Side-chain edits in a minibinder against an MmcQ/YjbR family protein

The target was an MmcQ/YjbR family DNA-binding protein from Planctomycetota.

Target sequence: MSPSAYRKLALALPETIEHEHMGHPDFRVGGRIFATLRPDAGLGMVRLFPAQQAEFVTQAPKVFSPVPGGWGQRGATYILLKPARAASVKAALLTAWLNTAPAKLIKKFQSGQ

Starting binder sequence: MSEELREKYIQIYLEALRAGDGVLSEETPEETFERAMRDGFIFEEANEIENEAVRRFEEEKRRQ

This is the structural model for those sequences.
């Protein structure tokens, strides 16, 4: 998928705010980053728990990979966008959003589904 | 990014590693990450800073 398509999927999540520095967007909910985008490299990053990361990497190892170093050991996961399918990216972004969003917002999101 | 600012953040992580005997608390990476992002680093730069601090800490332990 394209970087612009990834950006649209991230911004579709409730109360997501985009910040940008030097052409590198980050996506926040409740003031905390849950995802980033590096358009020049065709990479997304999502903040997952380690067990969630393992699941995504196992299911699609050509798309999902741990960030190298301490952040990756704590679950931060790269998404290689070019081969990525929209359904997989949407699931990863939603998972990261659910991990990061304030409890009140998650409750509102789940009851309004 | 300025080398001076990068070195400042490396020292913050390195001090935390020394205090925790090689174990960072989850709060230190989160706090330092948010400060670095506010200072205009991108995620990859903030991650590299933590990794460099880990490398320096391991080298210090090896020399001791």
């Amino acid at each position: 998928m394209s970087p612009s398509a990834y950006r649209k999927l991230a911004l579709a999540l409730p109360e997501t705010i985009e910040h940008e520095h030097m052409g590198h967007p980050d996506f926040r909910v409740g003031g905390r980053i849950f995802a980033t985008l590096r358009p020049d490299a065709g990479l997304g990053m999502v903040r997952l728990f380690p067990a969630q990361q393992a699941e995504f990497v196992t299911q699609a190892p050509k798309v999902f990979s741990p960030v190298p170093g301490g952040w990756g050991q704590r679950g931060a996961t790269y998404i290689l966008l070019k081969p990525a399918r929209a359904a997989s990216v949407k699931a990863a972004l939603l998972t990261a959003w659910l991990n990061t969003a304030p409890a009140k917002l998650i409750k509102k999101f789940q009851s309004g589904q | 990014m300025s080398e001076e600012l990068r070195e400042k953040y490396i020292q913050i992580y390195l001090e935390a590693l020394r205090a925790g005997d090689g174990v960072l608390s989850e709060e230190t990476p989160e706090e330092t990450f948010e400060r670095a992002m506010r200072d205009g680093f991108i995620f990859e730069e903030a991650n590299e800073i933590e990794n460099e601090a880990v490398r320096r800490f391991e080298e210090e332990k090896r020399r001791q």

All structures and outcomes here came from a predictive model, not from measurement, and real binding may differ.

The first round combined A19I+E30F+R38Q. Binder E30, on helix 2, had formed salt bridges with target R32 and R47, while binder A19 and R38 had no lasting contacts. The variant ranked worse and was set aside. The model could not place it reliably, and any of the three edits might have contributed.

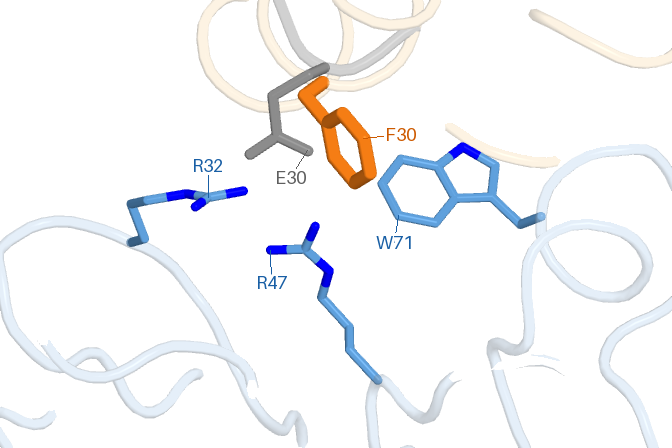
E30F is shown with target R32, R47 and W71, with the old side chain gray, the new one orange and the target's residues blue. Each close-up shows one of several predicted models, with close polar atoms joined by dashes; a bond that most other predictions lack is treated as absent in the text.

Round 2 made E30F alone, again replacing the glutamate between the target's arginines. The predicted effect was negative, and the binding mode was again uncertain. Phenylalanine probably removed the charge pairing without offering a polar interaction in return.

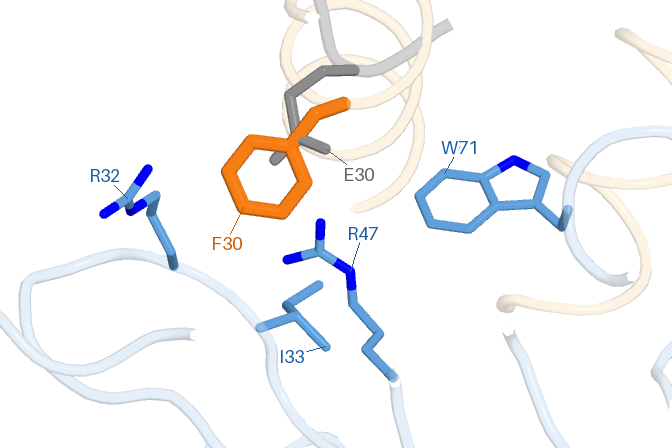
E30F is shown with target R32, I33, R47 and W71.

Round 3 tried F41N in the loop between binder helices 2 and 3, where the phenylalanine only grazed target H21. The result was a large predicted loss, with no dependable pose. So slight a contact does not explain this; the ring may have supported the binder's own fold.

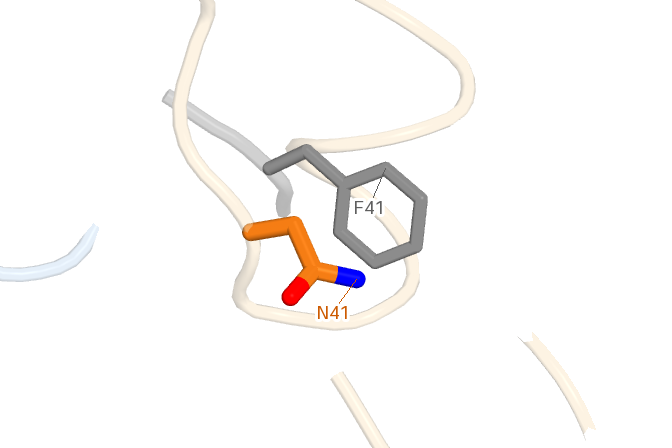
F41N is shown, with no target residue near enough to be drawn.

In round 4, F33K replaced a helix 2 ring that lay against target I33 and W71. The calculation strongly disfavored it and gave no trustworthy complex. Lysine would have brought a charge to a nonpolar patch flanked by arginines, likely incurring both repulsion and the cost of shedding water.

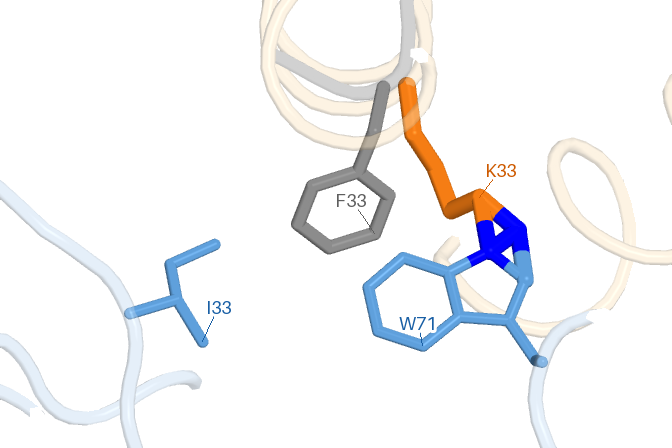
F33K is shown with target I33 and W71.

Round 5 brought together Y13F+P29S+E30Y. Binder Y13, on helix 1, had brushed target W71, P29 on helix 2 had rested against target R74, and E30 still paired with R32 and R47. The variant ranked far better and became the best design so far, carrying all three edits forward.

Binder S29 now hydrogen-bonded to target W71 and R74. Y30 lay along target R32 and R47 and hydrogen-bonded to the backbone of target I33, while F13 made no persistent contact. Binder E26 and E27 gained salt bridges to R47 and R32 respectively, although binder E44 lost a hydrogen bond to target Y78 and N47 lost contact with W71. The arginines thus kept acidic partners while new hydrogen bonds formed, a plausible source of the gain, though this round could not divide the credit.

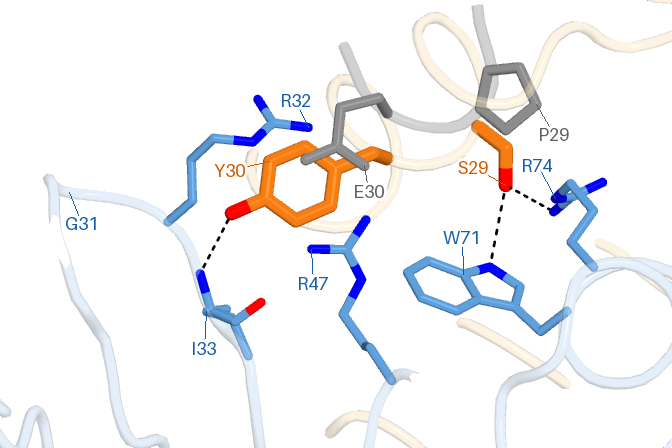
E30Y and P29S are shown with target G31, R32, I33, R47, W71 and R74.

Round 6 tested R38E+F43V+N51H. Binder R38 had no stable partner. On helix 3, F43 nestled among target M45, V67, W71 and Y78, and N51 hydrogen-bonded to the backbone of target P68. A large predicted loss followed. E38 gained a salt bridge to target R28, but binder E34 lost its own and turned to R32. V43 touched target T36, M45 and V67 without reaching the aromatic residues, and the hydrogen bonds from position 51 to P68, S29 to W71 and Y30 to I33 disappeared. An underfilled pocket and lost hydrogen bonds may both have mattered.

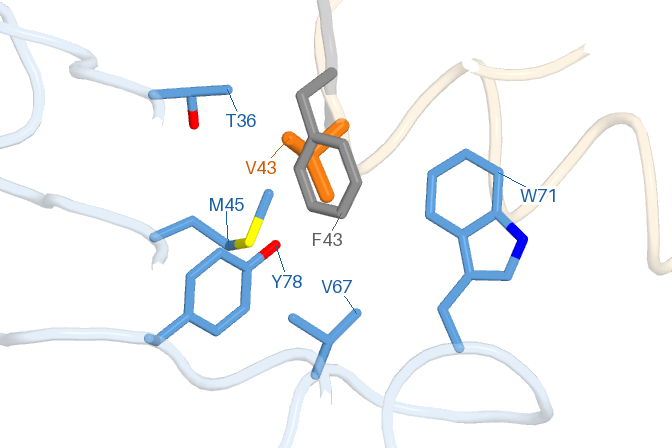
F43V is shown with target T36, M45, V67, W71 and Y78.

The edits of round 7 were G40I+I42T+E44D. In the binder's loop, the G40 backbone hydrogen-bonded to target H21 and I42 leaned on target H24; E44, on helix 3, lay against target R38 and Y78. The predicted effect was strongly negative. The loop contacts survived, and D44 made a salt bridge to target R38 and a hydrogen bond to Y78. However, binder F33 parted from target I33, and F43 from Y78. The new polar contacts apparently could not offset looser packing or possible loop strain.

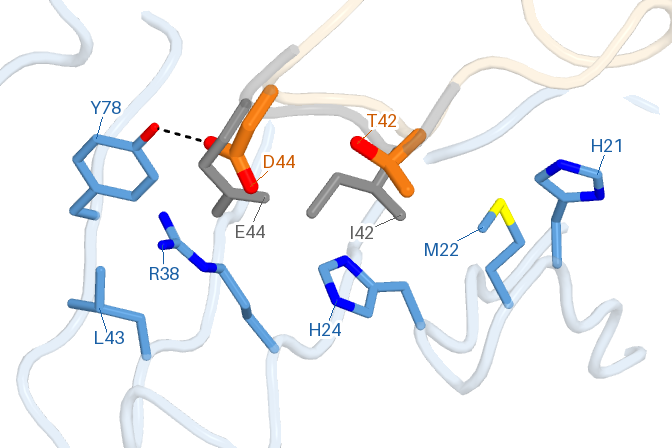
E44D and I42T are shown with target H21, M22, H24, R38, L43 and Y78.

Round 8 made Y30W, replacing the tyrosine that lay along target R32 and R47 and bonded to the I33 backbone. It ranked far worse, and its placement was unreliable. The bulkier indole probably could not fit while reproducing tyrosine's hydrogen bond.

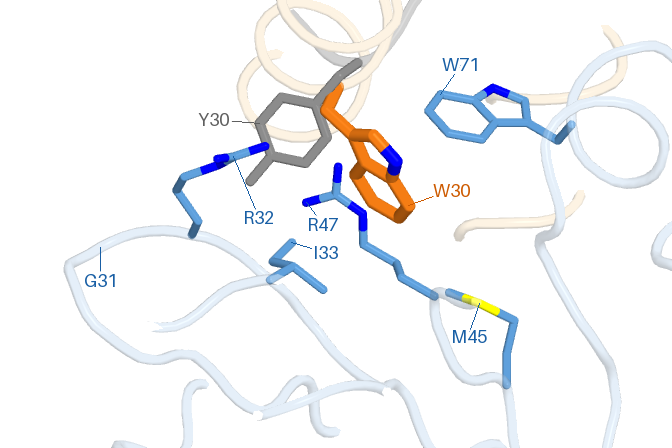
Y30W is shown with target G31, R32, I33, M45, R47 and W71.

Round 9 combined E34L+F43M+N51H. Binder E34, on helix 2, had a salt bridge to target R28, F43 filled the pocket beside target M45 and W71, and N51 bonded to the P68 backbone. The combination was heavily disfavored by the calculation. No credible pose emerged, so the separate costs of giving up a charge, a ring and an amide remained unknown.

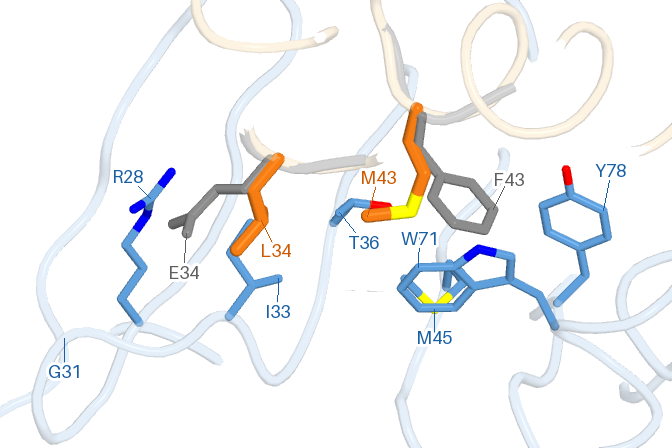
F43M and E34L are shown, with the variant overlaid on the earlier design's pose, beside target R28, G31, I33, T36, M45, W71 and Y78.

In round 10, Y30E exchanged the tyrosine bonded to the target I33 backbone for the original glutamate. This was a predicted loss. The salt bridges from position 30 to target R32 and R47 returned, but the backbone bond vanished, as did binder E27's bridge to R32 and the contacts of F33 with I33 and F43 with Y78. As a single reversal, this supported a real contribution from tyrosine to the modelled gain in round 5.

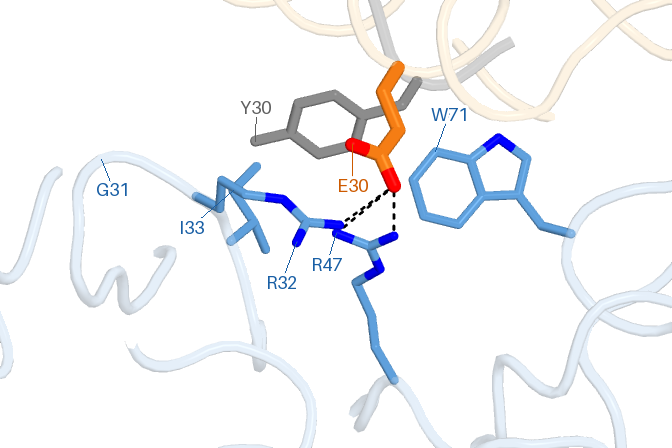
Y30E is shown with target G31, R32, I33, R47 and W71.

Round 11 introduced S29D+M37H+F43L. Binder S29 had hydrogen-bonded to target W71 and R74, M37 on helix 2 had touched target D26, and F43 had occupied its hydrophobic pocket. The variant ranked far worse. Yet D29 kept the bond to W71 and bridged to target R47 and R74, while H37 hydrogen-bonded to D26 and reached target H24, I33 and T36. L43 in the binder lost touch with target M45, binder E26 left R47 and R74, and G40 lost its bond to H21. D29 may merely have displaced E26, and the added contacts did not translate into better predicted binding.

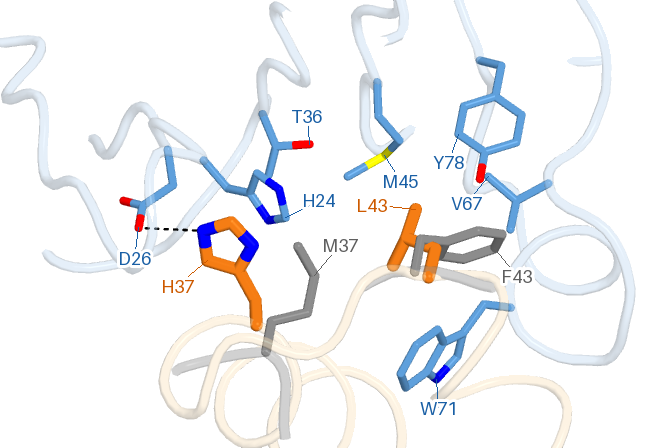
F43L and M37H are shown, with the old binder overlaid on the new pose, beside target H24, D26, T36, M45, V67, W71 and Y78.

Round 12 applied E27D+S29V+Y30F to helix 2, where E27 paired with target R32, S29 bonded to W71 and R74, and Y30 bonded to the I33 backbone. The calculation disfavored it by a wide margin. The shorter D27 made no lasting contact. V29 and F30 still lay against the target but formed no hydrogen bonds, suggesting that surface contact alone was insufficient at this polar site.

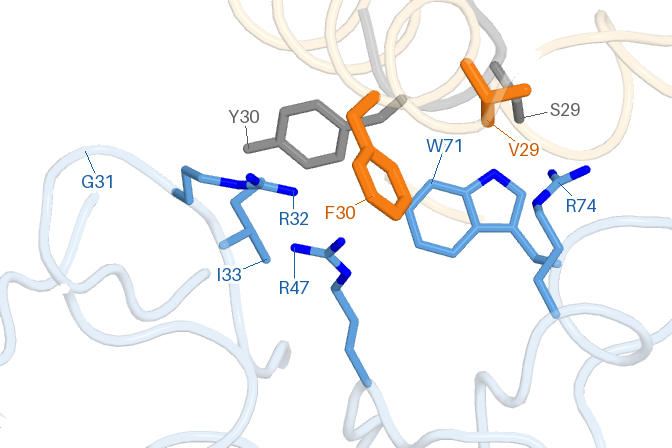
Y30F and S29V are shown with target G31, R32, I33, R47, W71 and R74.

Round 13 tried F41H+I42N+E44R. Binder F41 had skimmed target H21, I42 had rested on H24, and E44 had lain against target R38 and Y78. The predicted loss was large, and the model settled on no reliable arrangement. A more polar loop might have been less stable, and the new arginine might have repelled target R38, but neither effect was isolated.

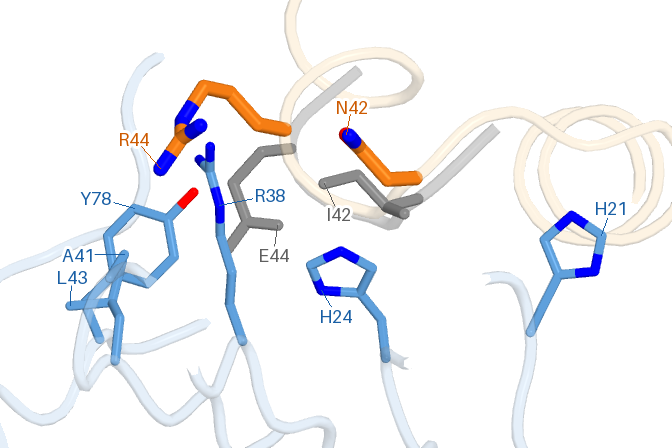
E44R and I42N are shown, with the variant overlaid on the earlier design's pose, beside target H21, H24, R38, A41, L43 and Y78.

Round 14 made Y30F alone, removing just the hydroxyl from the binder residue that bonded to the target I33 backbone. The effect was predicted to be strongly negative. The ring still met target R32 and R47 and also reached W71, but the hydrogen bond was gone, along with binder F33's contact with I33. The hydroxyl therefore seemed central. Glutamate had cost less here than phenylalanine or tryptophan, perhaps because its salt bridges partly compensated.

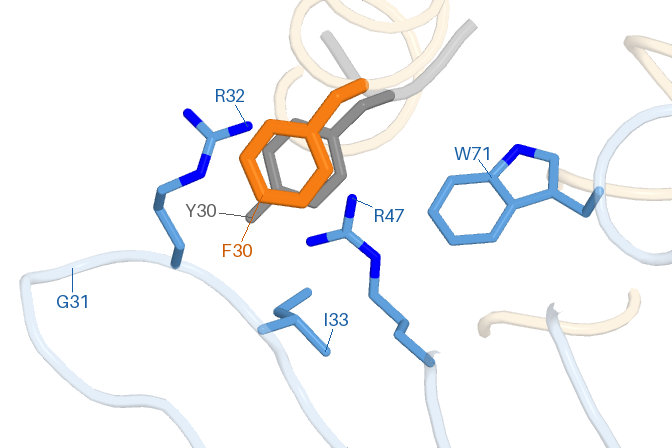
Y30F is shown with target G31, R32, I33, R47 and W71.

In round 15, G40T replaced the loop glycine whose backbone bonded to target H21. It ranked worse. That bond persisted and binder E44 gained one to target Y78, so the contacts did not account for the loss. Glycine may allow a turn that a branched side chain strains, which would also fit G40I in round 7.

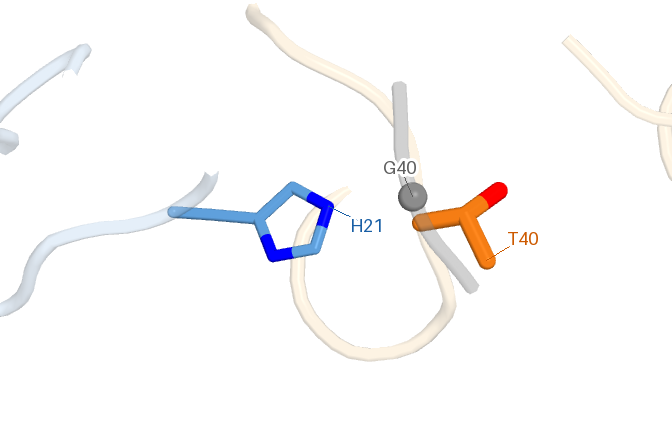
G40T is shown with target H21.

Round 16 made F33L at the binder position lying against target I33 and W71. The calculation favored it, and it became the best design so far. L33 kept only the contact with W71. Binder Y30 now reached W71 too, and E34 lay closer along target R28, although G40's bond to H21 was lost. Unlike lysine, leucine kept the site nonpolar, and its smaller size may have let its neighbors settle.

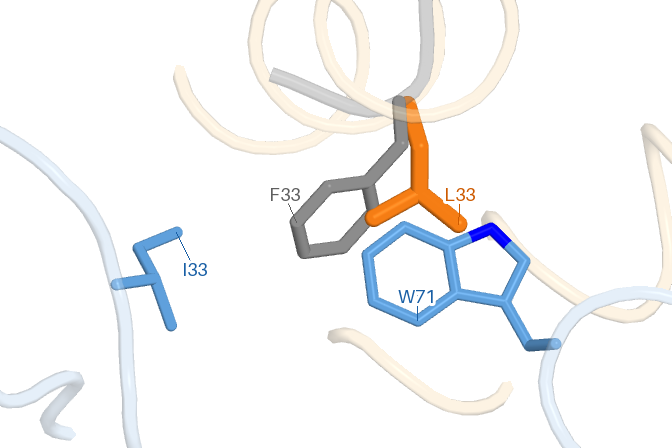
F33L is shown with target I33 and W71.

The best design overall carried Y13F+P29S+E30Y+F33L. It ranked far better than the starting binder, and its interface was predicted with confidence.

Final binder sequence: MSEELREKYIQIFLEALRAGDGVLSEETSYETLERAMRDGFIFEEANEIENEAVRRFEEEKRRQ

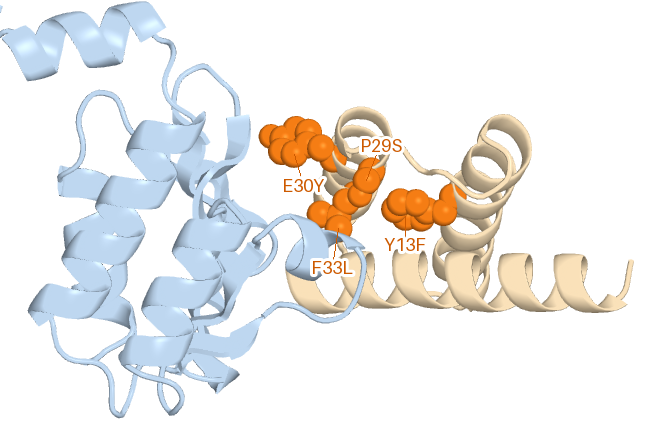
The whole final complex is shown, with the target pale blue, the binder pale orange and the side chains that differ from the start as orange spheres.

For this target, the predictions favor a binder whose helices 2 and 3 surround target W71 with nonpolar contacts and well-placed hydrogen bonds. Single edits gave the clearest guidance. Binder position 30 preferred tyrosine, with its ring along target R32 and R47 and its hydroxyl apparently bonded to the I33 backbone, over phenylalanine, tryptophan or glutamate. Position 33 needed a nonpolar side chain, ideally leucine among those tried, and did not tolerate lysine. The loop was best left with G40 and F41.

Other preferences were less certain, resting on combined edits or modelled contacts. They included serine at binder position 29 for target W71 and R74, phenylalanine at 43 for the pocket of M45, V67, W71 and Y78, and glutamates at 26, 27 and 34 for R47, R32 and R28. Binder M37, I42 and E44 extended the packing, while N47 and N51 bonded to the target P68 backbone and E50 to W71. The predictions argue against stripping the hydroxyls from positions 29 and 30, giving up the ring at 43, or adding new polar contacts at the expense of established ones.